Side-chain substitutions in a minibinder against a transferrin-binding protein B domain

The binder covered a patch of beta strands and adjoining loops on an Octadecabacter protein containing a transferrin-binding protein B C-lobe/N-lobe beta barrel domain. This surface mixed hydrophobic side chains with acidic residues, glycines and threonines. Binding was never measured, and all structures and effects described here were computed.

Target sequence: MCTKSVRVFLVCFAVAGLTACGTEEGFQQVRWNAAEESNDQIARLRDLSITTERNMPTTGSASYAGHAVMRMDRSPFTEFDNIAIVADASMTAEFSGTGTFTGSITNFEAVTSAGTDTQTLVPASGEILIGQDESLIGTGTLNNALAADYAGGFTVDGTSYTVDGVIIGQFIGNRTSDPTPAGITKGVVGGNTTLSTQYAVTDTGALTAFELTVFGETVR

Starting binder, 89 residues: MSTMDQIREVGDKLYEKYQEIESLMRSNKPVSNKLLMELFRLLKRYKELYMQLSPEEQEKVIAESKEKYGFNVFEESFKSFLALVFGNR

This is the structural model for those sequences.
Amino acid sequence: MCTKSVRVFLVCFAVAGLTACGTEEGFQQVRWNAAEESNDQIARLRDLSITTERNMPTTGSASYAGHAVMRMDRSPFTEFDNIAIVADASMTAEFSGTGTFTGSITNFEAVTSAGTDTQTLVPASGEILIGQDESLIGTGTLNNALAADYAGGFTVDGTSYTVDGVIIGQFIGNRTSDPTPAGITKGVVGGNTTLSTQYAVTDTGALTAFELTVFGETVR
Amino acid sequence: MSTMDQIREVGDKLYEKYQEIESLMRSNKPVSNKLLMELFRLLKRYKELYMQLSPEEQEKVIAESKEKYGFNVFEESFKSFLALVFGNR
């Protein structure tokens, strides 16, 4: 039943990806503008269906402006705090030929003790690049799906991290029941969650599990 | 070597990697980043070759894949890849 609709799958992903960062309890104690903007965008996107294969563009490009939500568990350092990060995301899909999906994640804002009454904004900075080495848009029944590598680094609360891995995602919007002409997607959602062990690596080589969700709305 | 010969060769490698990853998933064992990147590169190479084929050749490659592996090897491998992220199997 859950596996019969790509729409249901996407909704589950979007909600799960944002709960770790966007809890109302944590954000309401300290004003966190990036988290508010991220949550507003999620609210606009979570009800969109996967763009049907017949409505996917076959040429041209689309750009997406949105956010990345990231989570790290600091368990190996005997701290019990979770780190949550919200950043800006800018992405471009090229639909011609083999297809590419590229982008950047910038303007990091982070909290420690995420989702608790002691949640604290901490200094953060960094950049993660998407699809610089490899990206792919699917074909046939999966032409609405994408994969892209990611790599980069960031600093949170004085600790530096390096990351690399794979994002898998789907184009969303322009449902079959809409009268809208084919060739337009309204958004994109993707992440590395439930992939094999993907890590952030500190400057001393310590490994921390790294969860990444990206999403955006089409811009012109 | 022809594009058809190349895509047949990549298809065999893709099927082998797919089986390795599916075995790990069935056993509840982790799939390493190395294996994921190997599958990803094979999927990309397969699509690159596929897009060079005529529509008639594309249809033939899909039919050959179904006969040889029992399914469209690109689509089933990509579905397995998606299931690792979205948990849809």
């Amino acid at each position: 039943m859950c596996t019969k609709s790509v729409r249901v799958f996407l909704v589950c992903f979007a909600v799960a990806g944002l709960t770790a960062c966007g809890t109302e309890e944590g954000f309401q104690q300290v004003r966190w503008n990036a988290a508010e903007e991220s949550n507003d965008q999620i609210a606009r996107l979570r009800d969109l269906s996967i763009t049907t294969e017949r409505n996917m563009p076959t040429t041209g490009s689309a750009s997406y402006a949105g956010h990345a939500v990231m989570r790290m568990d600091r368990s190996p350092f005997t701290e019990f705090d979770n780190i949550a990060i919200v950043a800006d995301a800018s992405m471009t899909a090229e639909f011609s030929g083999t297809g590419t999906f590229t982008g950047s994640i910038t303007n990091f804002e982070a909290v420690t003790s995420a989702g608790t009454d002691t949640q604290t904004l901490v200094p953060a900075s960094g950049e993660i690049l998407i699809g610089q080495d490899e990206s792919l848009i699917g074909t046939g029944t999966l032409n609405n799906a994408l994969a892209a590598d990611y790599a980069g680094g960031f600093t949170v609360d004085g600790t530096s991290y390096t990351v690399d891995g794979v994002i898998i995602g789907q184009f969303i919007g322009n449902r079959t029941s809409d009268p809208t002409p084919a060739g337009i997607t309204k958004g994109v959602v993707g992440g590395n969650t439930t992939l094999s062990t993907q890590y952030a690596v500190t400057d001393t080589g310590a490994l921390t599990a790294f969860e990444l969700t990206v999403f955006g709305e089409t811009v012109r | 070597m022809s594009t058809m010969d190349q895509i047949r060769e990549v298809g065999d490698k893709l099927y082998e990697k797919y089986q390795e990853i599916e075995s790990l998933m069935r056993s509840n064992k982790p799939v390493s980043n190395k294996l994921l990147m190997e599958l990803f590169r094979l999927l990309k190479r397969y699509k690159e070759l596929y897009m060079q084929l005529s529509p008639e050749e594309q249809e033939k490659v899909i039919a050959e894949s179904k006969e040889k592996y029992g399914f469209n090897v690109f689509e089933e491998s990509f579905k397995s890849f998606l299931a690792l992220v979205f948990g849809n199997r």

At the start, the binder's helix 2 lay across target Thr98, Glu134 and Val166, while helix 4 covered target Leu136, Leu142, Ala145, Ala147 and Ile168. Each trial made substitutions in the parent sequence, meaning the best binder so far, and was judged against it.

In the first trial, the model suggested that p.Lys44Gly lowered affinity. Lys44, in helix 2, had formed a salt bridge with target Glu134, and the variant could not be placed reliably on the target. Glycine removes the side chain and tends to loosen helices, and either effect could have contributed.

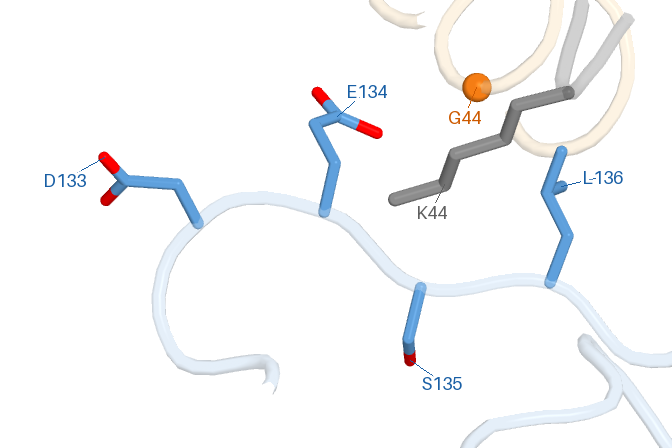
The p.Lys44Gly site beside target Glu134 and Leu136, with the old side chain in gray, the new in orange and target residues in blue. In every panel, a dashed line is a polar contact in that particular model; the text follows the consensus of the predictions, so the two can differ.

The predicted outcome of p.Glu75Tyr was a less stable complex. Glu75, in helix 4, had only grazed the target loop from Thr139 to Leu142. With tyrosine, the binding position became uncertain, perhaps because the ring was too bulky to sit beside that loop.

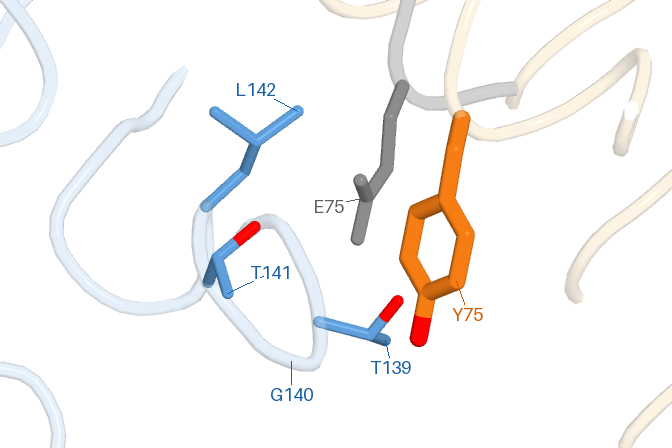
The p.Glu75Tyr site and target residues Thr139 to Leu142.

Variant p.Arg41Met showed a large loss in predicted affinity. Arg41, in helix 2, had made only marginal contact with target Glu134, yet no dependable arrangement emerged without it. Its positive charge may have suited the acidic surroundings, although the contacts did not explain so large an effect.

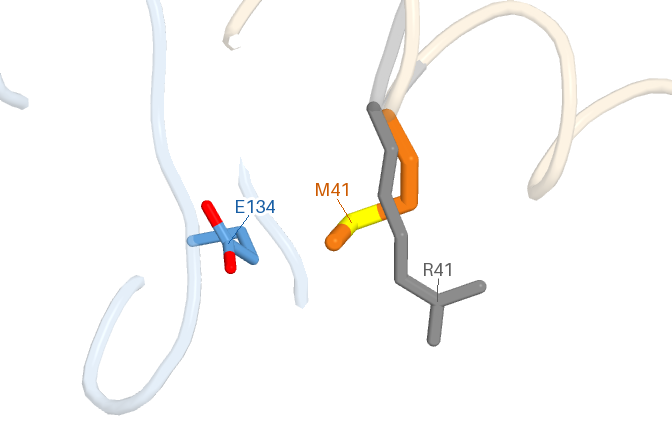
The p.Arg41Met site near target Glu134.

With p.Lys44Met and p.Lys47Thr together, the binder was predicted to be much weaker. Besides the salt bridge from Lys44, the parent had hydrogen bonds from Lys47, also in helix 2, to the backbone of target Thr98, Ile137 and Gly138. Methionine lacks the charge and threonine the reach to reproduce these interactions. The variant's placement was uncertain, and the two effects could not be separated.

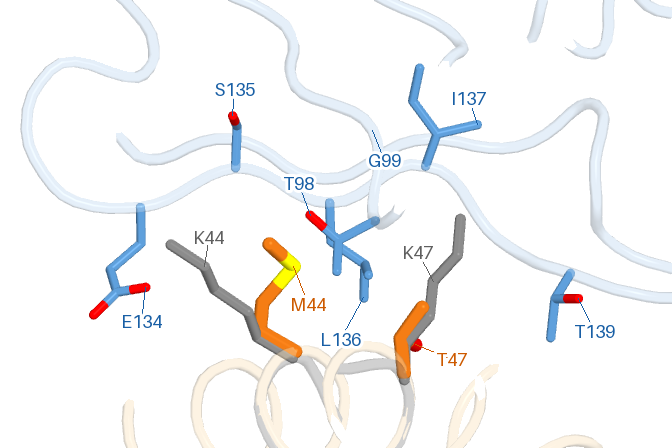
The p.Lys44Met and p.Lys47Thr variant overlaid on the parent's pose, near target Thr98, Glu134 and Ile137.

The model suggested that p.Phe74Thr with p.Leu84Met, both in helix 4, reduced affinity. Phe74 had brushed target Thr139, while Leu84 had rested against target Leu195 and shared a backbone hydrogen bond with it. No reliable complex was obtained. Lost hydrophobic bulk or altered shape might have been responsible, but neither substitution was tested alone.

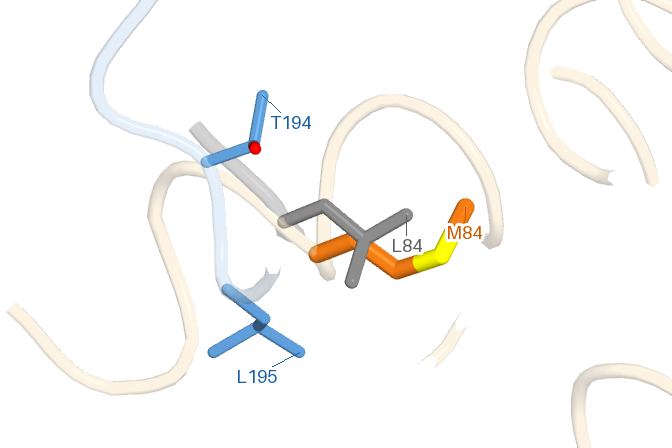
The p.Leu84Met site beside target Thr194 and Leu195.

The computed effect of p.Glu75Arg was to destabilize the complex. Like tyrosine, arginine turned a light contact with the target's Thr139 to Leu142 loop into an uncertain placement. Both replacements were larger and removed a negative charge, so size or charge could have mattered.

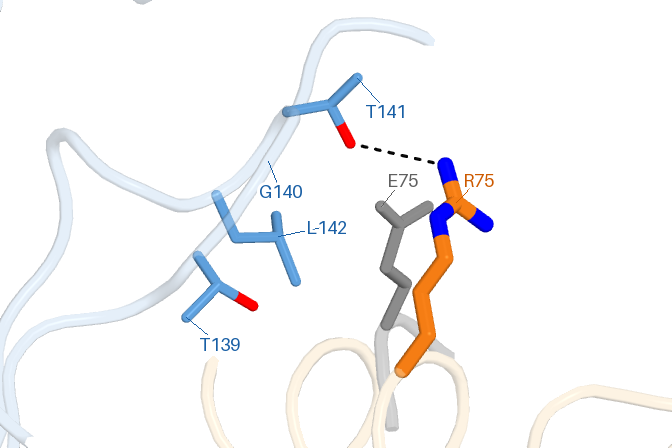
The p.Glu75Arg site and target residues Thr139 to Leu142.

The pair p.Met37Lys and p.Lys44His gave a large gain in predicted affinity. In helix 2, Met37 had touched target Val166, whereas Lys37 formed a salt bridge with target Asp164. His44 gave up the salt bridge to target Glu134 and lay against Glu134, Ser135 and Leu136 instead. A new charge pair and a ring covering the strand were both plausible benefits, though neither was isolated. This variant became the parent sequence.

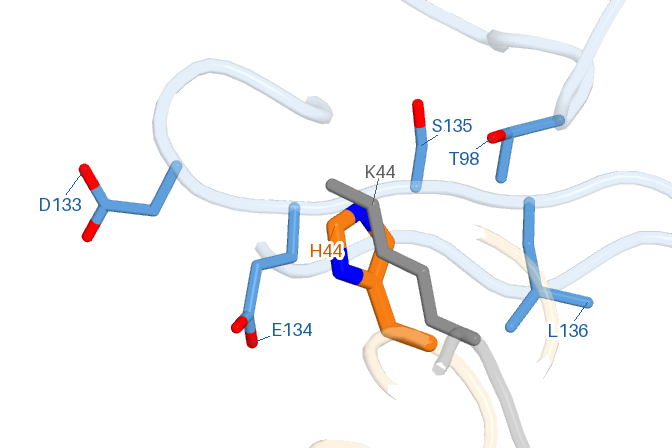
The p.Lys44His site against target Glu134, Ser135 and Leu136.

Once p.Met51Lys and p.Phe86Trp were introduced, the binder was expected to be weaker. Lys51, in helix 2, kept methionine's contact with target Gly97 and added Thr98. In helix 4, Trp86 retained target Ile168 but exchanged Gln170 for Phe9 and Leu10. Binder His44 also lost contact with target Leu136. Either substitution may have disturbed the fit.

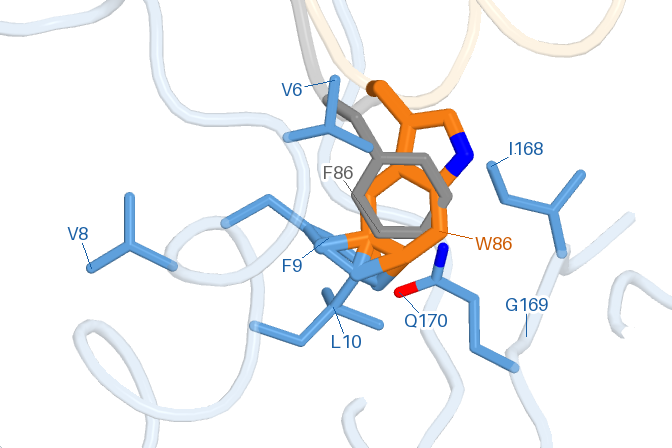
The p.Phe86Trp site with target Phe9, Leu10, Ile168 and Gln170.

The model suggested that p.Phe81Lys left affinity far lower than before. Phe81, in helix 4, had covered target Ala147, Val166 and Ile168, and the lysine variant found no well-defined position. Burying a charge against this hydrophobic patch was probably costly.

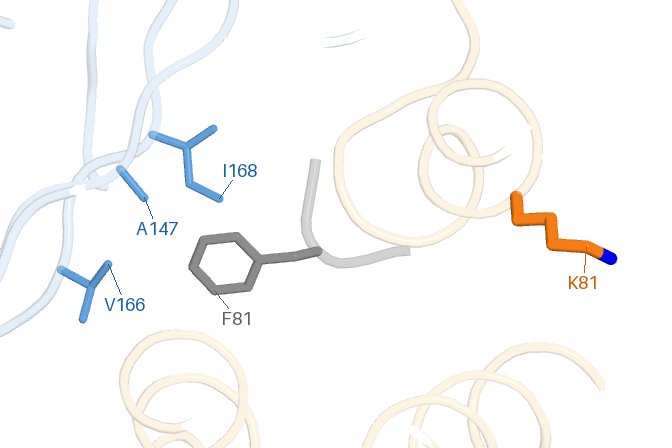
The p.Phe81Lys variant superimposed on the parent's pose at target Ala147, Val166 and Ile168.

The predicted result of p.Phe81Tyr was a destabilized complex. Tyrosine touched the same target residues as phenylalanine, with small contact shifts along binder helix 2. Its hydroxyl may have crowded the patch or been buried without a hydrogen-bond partner.

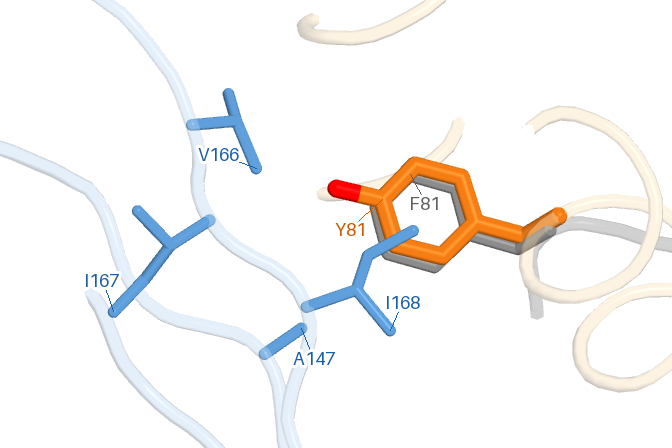
The p.Phe81Tyr site over target Ala147, Val166 and Ile168.

Variant p.Leu82Gln showed essentially no change in predicted affinity. Leu82, in helix 4, had contacted target Ala145 and Ile168, and glutamine kept only Ile168. This position apparently tolerated a neutral polar side chain, but with no advantage the parent was retained.

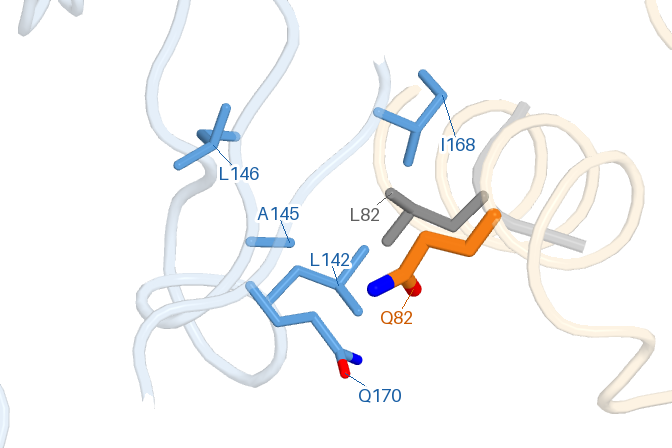
The p.Leu82Gln site near target Ala145 and Ile168.

With p.Lys47Asn and p.Met51Lys, the binder became much weaker in the prediction. Lys47 had hydrogen-bonded to the backbone of target Thr98 and Ile137, and Met51 had touched target Gly97. The variant could not be positioned with confidence. Asparagine was probably too short to replace lysine, although p.Met51Lys had also appeared in an earlier unfavorable pair and could have shared the cost.

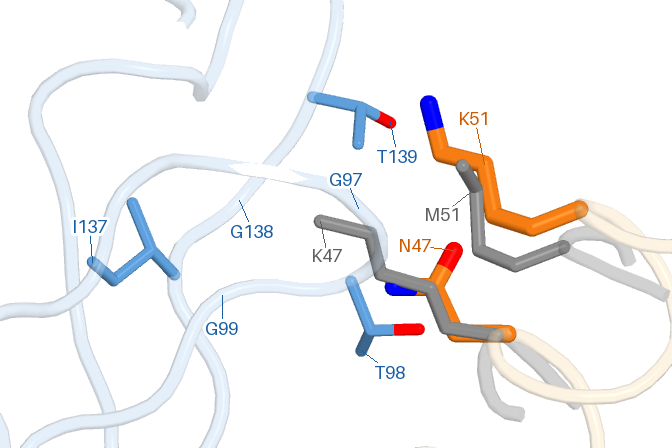
The p.Lys47Asn and p.Met51Lys sites near target Gly97, Thr98 and Ile137.

The model suggested that p.Phe86Met left affinity about where it was, so the parent was kept. Methionine preserved the contact with target Ile168 and lost Gln170, while binder Lys37 made additional contact with target Asp164. An aromatic ring seemed dispensable at position 86.

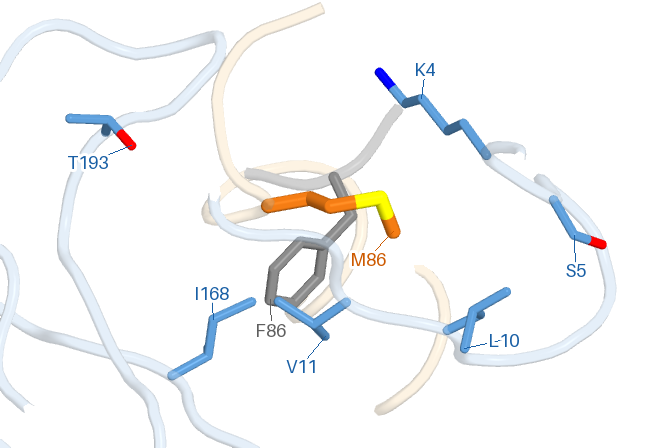
The p.Phe86Met site near target Ile168, with the old binder overlaid on the new pose.

The computed outcome of p.Phe40Val was a more stable complex. Phe40, in helix 2, had spread across target Glu134, Leu136, Ala147 to Asp149 and Val166, whereas valine touched only Val166. Elsewhere, binder Leu43 reached target Leu136, Lys37 reached target Gly165, and Asn33 traded hydrogen bonds with target Ser196 and Thr197 for one to the Asp164 backbone. The smaller side chain may have let the helix settle more favorably. The substitution was carried forward.

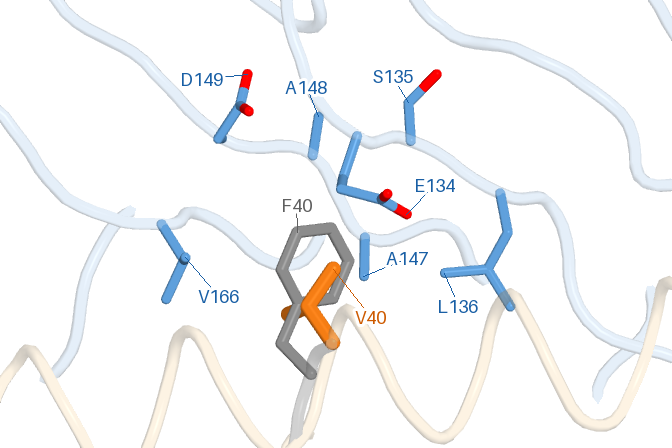
The p.Phe40Val site with target Glu134, Leu136, Ala147 and Val166.

Variant p.Phe81Leu brought a gain in predicted affinity. Of the target residues that phenylalanine had covered, leucine kept Ile168 and released Ala147 and Val166. Binder Leu36 and Phe78 also lost contact with target Val166 and Ile168, respectively, so added contact did not explain the gain. Taken with the lysine and tyrosine results, this suggested a preference for a compact nonpolar side chain. Leu81 joined the parent sequence.

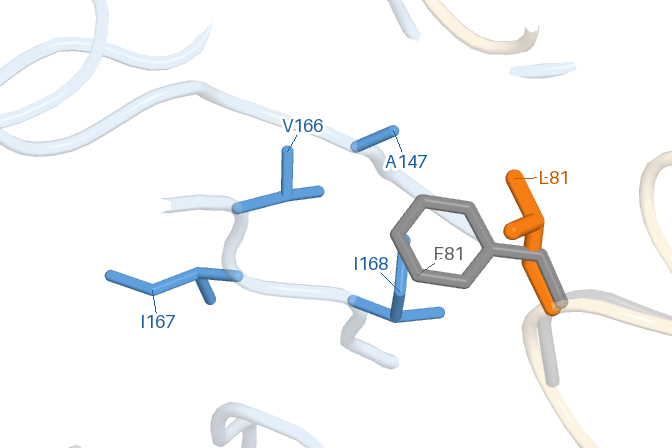
The p.Phe81Leu site beside target Ala147, Val166 and Ile168.

Once p.Asp5Glu and p.Lys37Met were introduced, the binder was predicted to be neither tighter nor weaker. Position 5, in helix 1, made no lasting target contact with either residue. Met37 gave up the salt bridge to target Asp164 and touched Asp149 and Val166, while binder Arg41 formed a salt bridge with target Asp133. These gains may have offset the loss, and Lys37 appeared replaceable in this background. Neither substitution was kept.

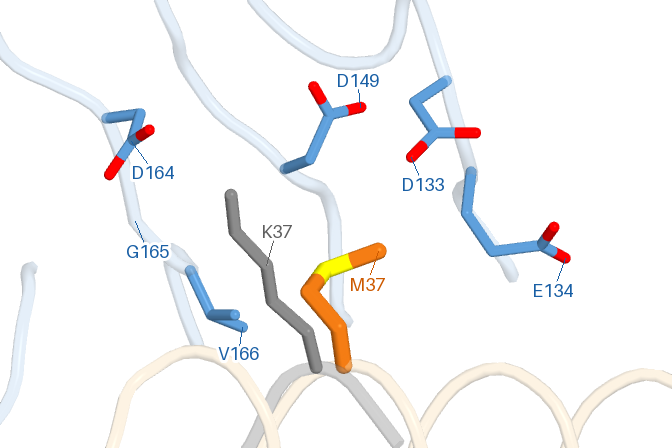
The p.Lys37Met site among target Asp149, Asp164 and Val166.

The model suggested that p.Glu48Lys left affinity roughly unchanged. Both side chains, in helix 2, leaned against target Thr98. That neutral neighbor probably had little preference for either charge, and the parent stayed as it was.

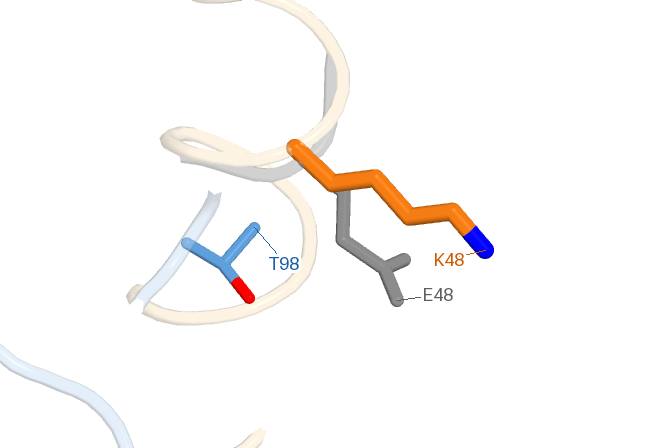
The p.Glu48Lys site next to target Thr98.

The predicted outcome of p.His44Phe was a complex of about equal stability. In this parent, His44 hydrogen-bonded to target Glu134 and touched Leu136. Phenylalanine lost Glu134, kept Leu136 and added Thr98, while binder Arg41 came against target Glu134. Nonpolar contact may have compensated for the hydrogen bond. Histidine was retained.

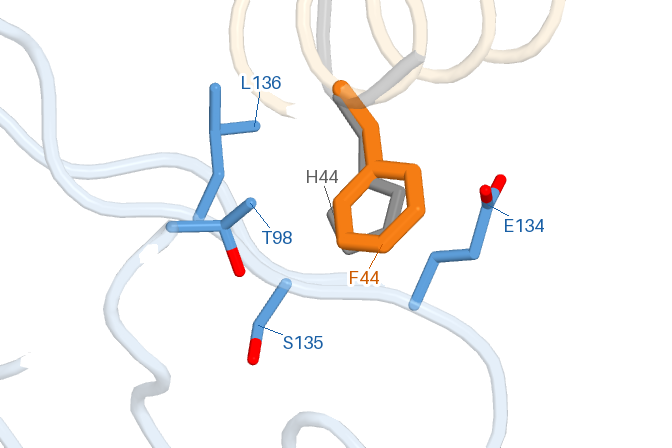
The p.His44Phe site with target Thr98, Glu134 and Leu136.

The best design overall carried p.Met37Lys, p.Phe40Val, p.Lys44His and p.Phe81Leu. Its interface was modelled with confidence, and it was predicted to bind far better than the starting binder.

Final sequence: MSTMDQIREVGDKLYEKYQEIESLMRSNKPVSNKLLKELVRLLHRYKELYMQLSPEEQEKVIAESKEKYGFNVFEESFKSLLALVFGNR

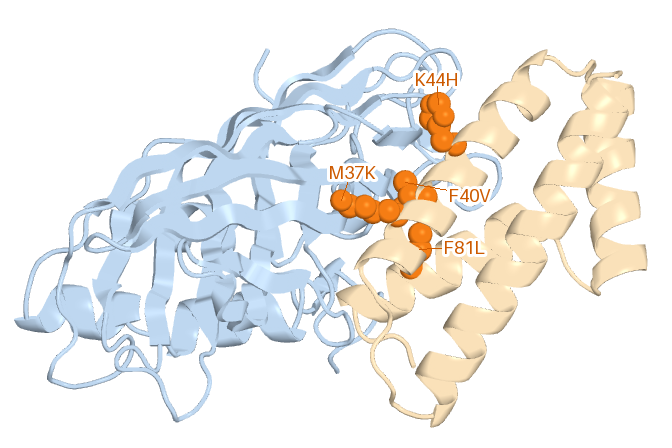
The final complex, with the target in pale blue, the binder in pale orange and side chains that differ from the start as orange spheres.

For this target, the predictions favored modest hydrophobic side chains over the strands: binder Val40 against target Ala147 and Val166, and Leu81 against target Ile168. Binder Phe78, never substituted, covered target Leu136, Leu142 and Ala145, with Leu82, Val85 and Phe86 extending the interface around target Ile168. At position 44, a histidine or phenylalanine ring suited target Leu136.

Around this core, the predictions favored keeping binder Arg41 near target Glu134, Glu75 at the loop containing target Thr141, and a long hydrogen-bond donor, Lys47, reaching the target backbone at Thr98 and Ile137. Binder Lys37 paired with target Asp164, although methionine served comparably, and positions 48, 82 and 86 allowed some variation. The predictions disfavored charge or a hydroxyl-bearing ring at position 81, glycine at 44, methionine at 41, larger residues at 75 and, on evidence from paired substitutions only, shorter ones at 47.